The target, a putative lipoprotein with a Yx(FWY)xxD motif from Micromonosporaceae: MRRFVRGAVLVLTGLVLSGCSDPGAGAPAGVSAAPSSTATGTALYAVDSRTLDEIVIDAQGFVLYRSDRDTAAPTWSACEGQCRQSWLPAPCEGEVRVEGIDRQLVGCFDRSDGSRQLSLAGWPLYGYAGDRMPGDANGHGQSGIWFAIRPDGDNAVYVP

The starting binder, a nanobody: EVQLVESGGGLVQPGRSLTLSCAASGFTISGNSVGWYRQAPGKQRELVAAILAGLIRRADSVKGRFTISRDNAKNSIYLQMNSLRPEDTALYYCALTLGPIIITPVEDASYWGQGTQVTVSS

The site comprised target strand residues, including Y45, V47, D48, I57, R97 and E99, and loop residues such as S49, A59, P134 and G135. From the binder's CDR2 loop, L52 rested on target P134, L55 lay against the patch around V47 and I57, and R57 and R58 formed salt bridges with E99 and D48, respectively. From CDR3, I102 shared that patch, P100 met target P134, I103 met Y45, and D108 paired with R97.

Numbering runs sequentially along each chain and follows no antibody scheme. All structures and outcomes here were computed, with each mutant judged on its predicted interface, and none was measured.

The binder mutation I101D, in CDR3, ranked worse than the start and was dropped. Isoleucine had only grazed target A59, yet with aspartate the binder could not be placed reliably. So light a contact hardly explains the result, though a charge may be costly where the target partly shields it from water.

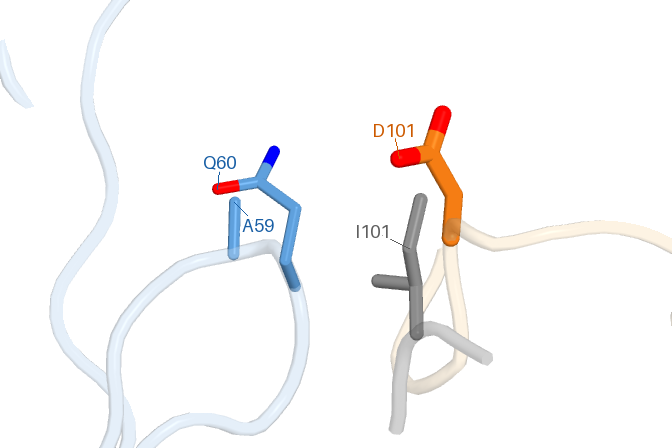
I101D near target A59 and Q60, with the old side chain in gray, the new one in orange and target residues in blue. Each close-up shows one of several predicted models, with close polar atoms joined by dashes; a bond that most other predictions lack is treated as absent in the text.

T104V, also in CDR3, was predicted to improve binding and became the working design. Threonine had held no consistent contact, whereas valine settled against target Y45 and E99 as the pose shifted. The two side chains are similar in size, so trading a hydroxyl for a methyl probably suited the tyrosine ring and the nonpolar stem of the glutamate.

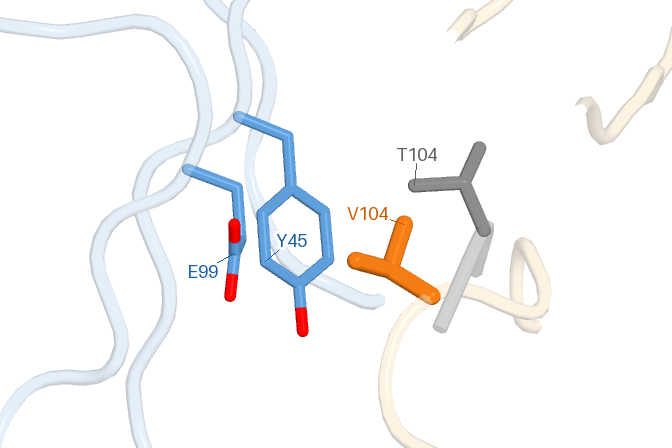
T104V beside target Y45 and E99.

A53G, in CDR2, ranked far worse than the working design and was discarded. Alanine had just brushed target P134, and the glycine mutant had no dependable pose. Glycine's extra backbone freedom may have loosened the loop, which would matter more than that faint touch.

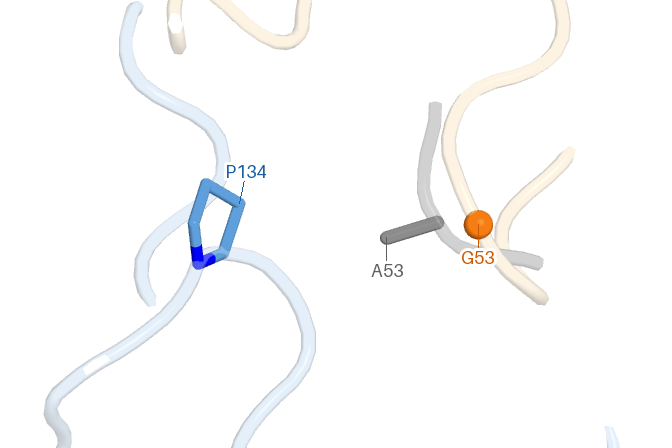
A53G near target P134, with the mutant laid onto the earlier design's pose.

The CDR2 pair L55I and I56N underperformed badly in silico. Binder L55 had nestled among target V47, S49, I57 and G135, while I56 shared a backbone hydrogen bond with target D48. The mutant's placement was uncertain. Isoleucine branches closer to the backbone than leucine and may have fitted the patch poorly, but neither mutation was tested alone.

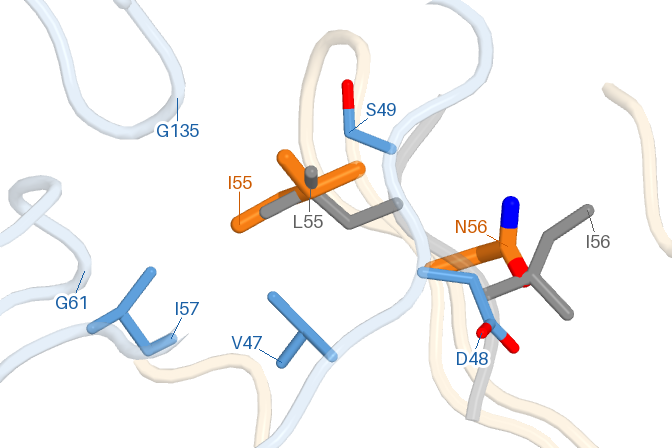
L55I and I56N with target V47, D48, S49, I57, G61 and G135.

Together, L98N and I102F in CDR3 were predicted to boost binding greatly, and both were carried forward. Position 98 had no lasting target contact before or after. In the working design, I102 had lain against target Y45 and I57, with a backbone hydrogen bond to A59. Phenylalanine kept these and added V47 in a shifted pose. A broad ring plausibly covered this hydrophobic surface better, although an indirect contribution from L98N cannot be excluded.

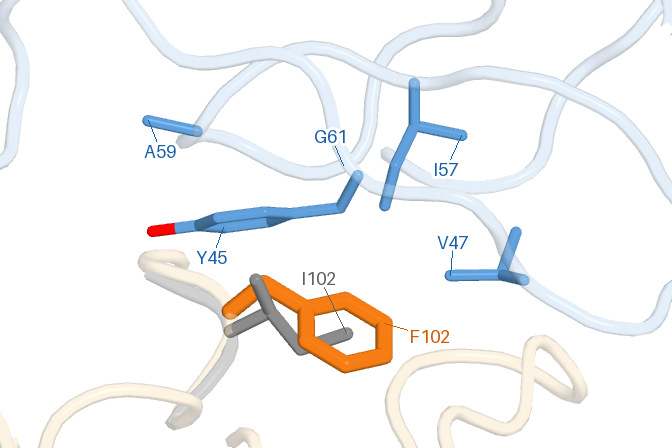
I102F among target Y45, V47, I57, A59 and G61, with the old binder laid onto the new pose.

Combining L55I in CDR2 with F102P in CDR3 ranked far worse, and the working design stood. Both replaced residues had leaned on target V47 and I57, and no trustworthy pose emerged without them. Proline lacks both the aromatic ring and a backbone NH, so it might have disturbed the packing and the bond to target A59. L55I had now appeared in two poor mutants, however, and could share the blame.

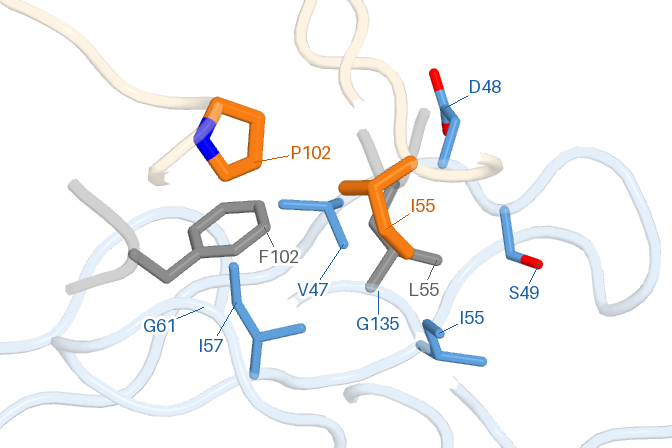
L55I and F102P with target V47, D48, S49, I55, I57, G61 and G135.

S110M with Y111F, at the end of CDR3, was predicted to impair binding, and neither was kept. These positions made no regular contact with the target in either form, so the contacts leave the result unexplained.

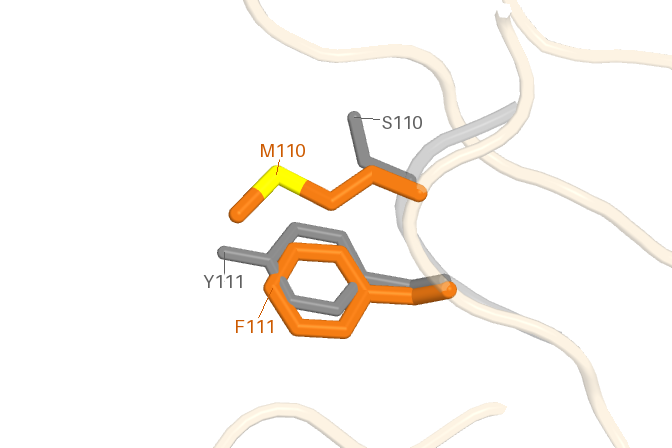
S110M and Y111F, with the old binder laid onto the new pose and no target residue near enough to draw.

P105A, in CDR3, outperformed the working design in silico and was adopted. Proline had pressed against target R97, which alanine only skimmed. Reduced contact is no obvious reason for a gain; perhaps removing proline's backbone constraint let the loop sit more comfortably.

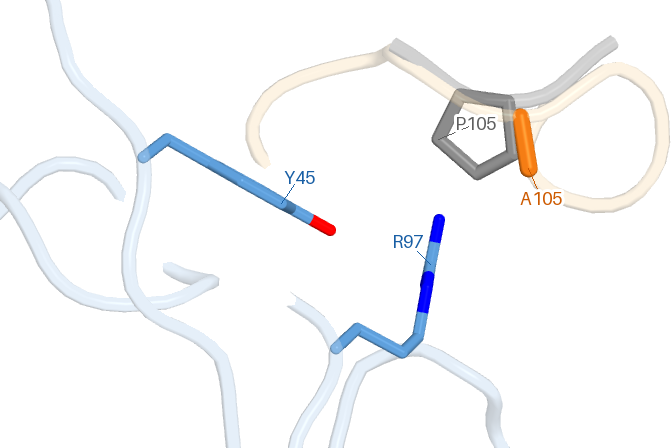
P105A beside target Y45 and R97.

The mutant carrying R57H in CDR2 and I101E in CDR3 ranked far worse and was set aside. Histidine preserved arginine's hydrogen bond to the target A46 backbone and its packing against E99. Glutamate exchanged isoleucine's packing on target T40 for glancing contacts with T40, G41, A59 and Q60. The pose moved: binder I103 gained target Y45, but V104 lost Y45 and E99, and D108 lost its salt bridge to R97. The cost may therefore have arisen away from the mutated positions, and cannot be assigned to either mutation alone.

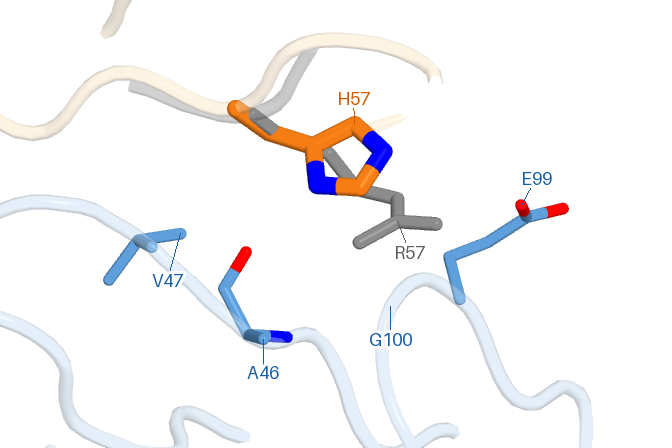
R57H with target A46, V47, E99 and G100, the old binder laid onto the new pose.

I101P was predicted to diminish binding, so isoleucine stayed. Proline gave up the packing against target T40 and only lightly met A59 and Q60. Alongside the aspartate and glutamate mutants, this suggested that the position preferred a sizeable nonpolar side chain on an ordinary backbone.

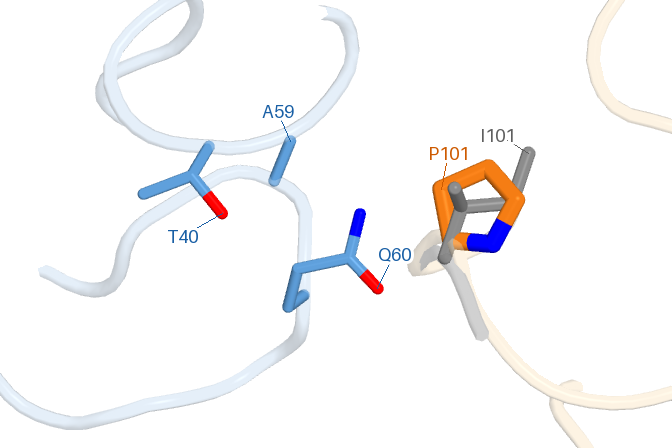
I101P near target T40, A59 and Q60.

V104K underperformed by a wide margin in silico and was rejected. Lysine still lay against target E99 and added a salt bridge to it, but lost valine's contact with Y45. The pose shifted, and binder F102 lost its backbone hydrogen bond to target A59. The new charge pair apparently could not repay the packing and backbone alignment given up.

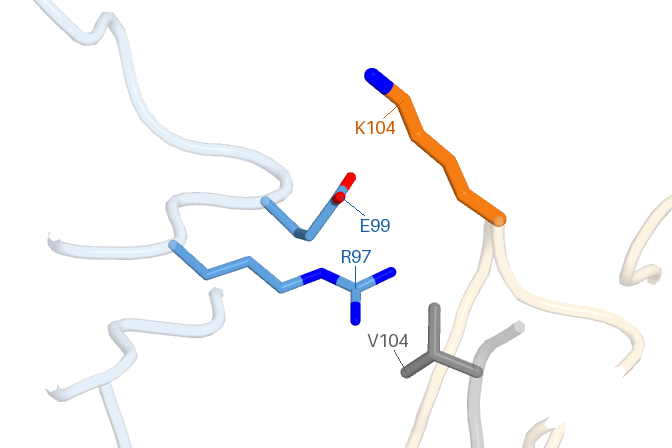
V104K with target R97 and E99, the old binder laid onto the new pose.

G99R, in the binder's CDR3, ranked better and joined the working design. Neither glycine nor arginine engaged the target consistently, so direct contacts do not account for the gain. A less flexible loop or a longer-range electrostatic effect is possible.

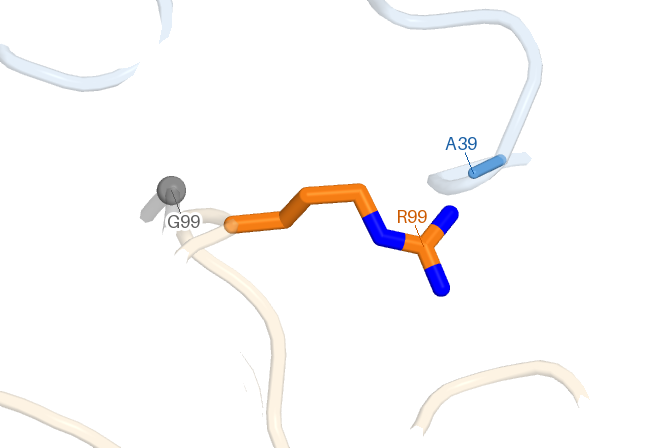
G99R near target A39.

R99K and D108Y, both in CDR3, were together predicted to impair binding severely and were not retained. Binder position 99 remained without a stable partner, while tyrosine replaced aspartate's salt bridge to target R97 with a hydrogen bond. Binder E107 took over the pairing with R97, but L55 lost its contact with target G61, and both the R57 salt bridge and the V104 packing at target E99 disappeared. Removing the acid at 108 may have unsettled this network, although its effect was not separated from that of R99K.

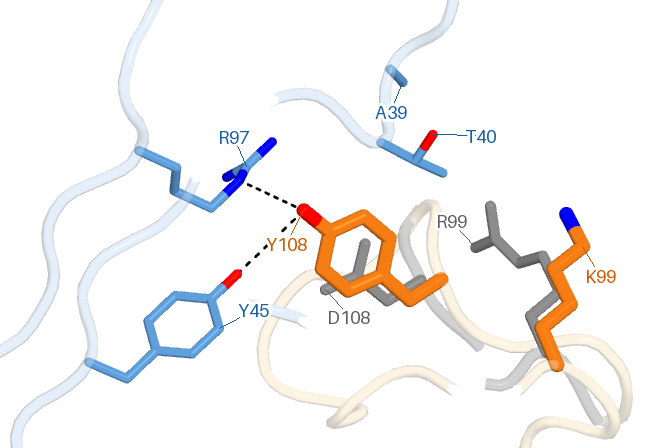
D108Y and R99K with target A39, T40, Y45 and R97.

V104Y ranked worse, leaving valine in place. Tyrosine maintained the packing against target Y45 and E99 and added a hydrogen bond to E99, but binder R57 lost its salt bridge to that same glutamate. As with lysine, a larger side chain seemed to gain a local polar contact at the expense of another elsewhere.

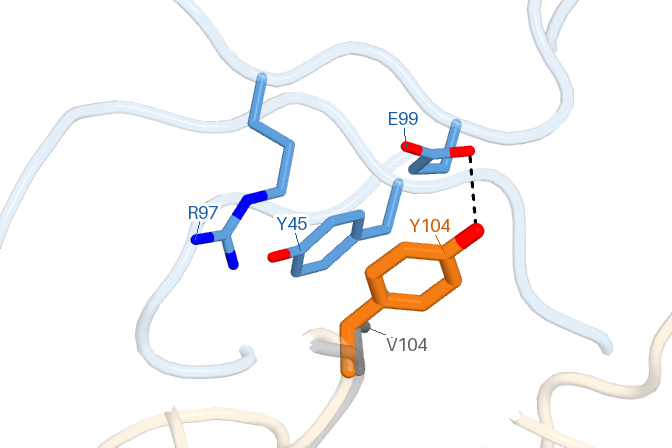
V104Y among target Y45, R97 and E99.

I56K, in CDR2, left predicted binding essentially unchanged and was not taken up. Lysine made the same backbone-to-backbone hydrogen bond with target D48 as isoleucine had. That bond uses no side-chain atoms, which probably explains why such different residues were tolerated.

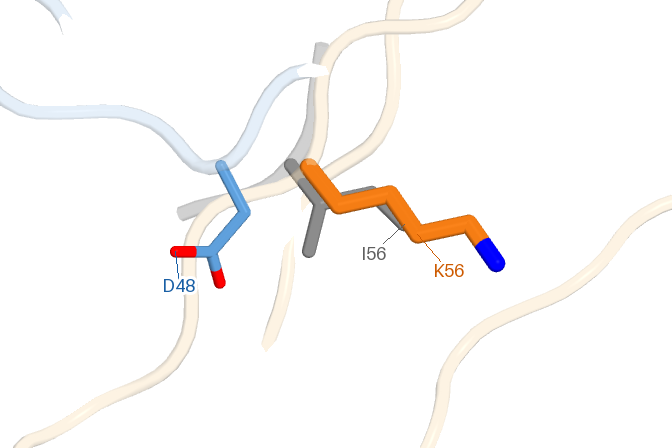
I56K beside target D48.

The best design overall carried L98N, G99R, I102F, T104V and P105A. It ranked far better than the start, and its interface was predicted with confidence.

Its sequence: EVQLVESGGGLVQPGRSLTLSCAASGFTISGNSVGWYRQAPGKQRELVAAILAGLIRRADSVKGRFTISRDNAKNSIYLQMNSLRPEDTALYYCALTNRPIFIVAVEDASYWGQGTQVTVSS

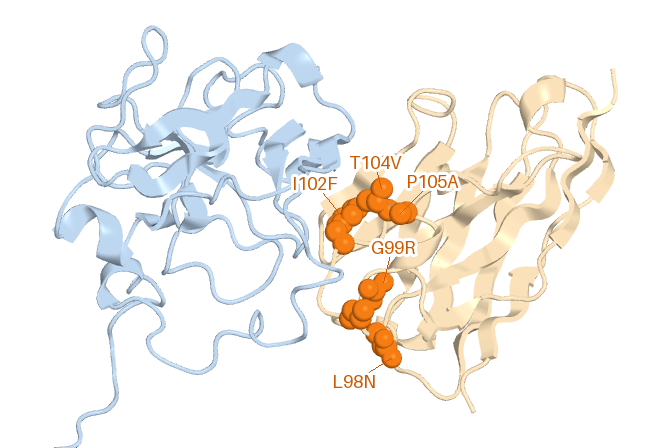
The whole final complex, with the target in pale blue, the binder in pale orange and side chains that differ from the start as orange spheres.

Against this target, the predictions favored a binder that covered the hydrophobic surface around Y45, V47 and I57 from both CDR2 and CDR3. That meant leucine at binder position 55, an aromatic ring at 102 and a compact nonpolar valine at 104, flanked by L52 on target P134 and I101 on target T40. Backbone hydrogen bonds joined binder 56 to target D48 and binder 102 to target A59, with side-chain latitude at 56. Complementary charges completed the modelled interface: binder R57, R58, framework K63 and D108 paired with target E99, D48, E54 and R97, respectively. Arginine at binder 99 and alanine at 105 were also preferred, despite little direct contact.

The predictions disfavored glycine at binder 53, aspartate or proline at 101, and lysine or tyrosine at 104, even though these last two made new polar contacts. Replacing binder L55, R57, F102 or D108 also looked costly, though that evidence came only from paired mutations.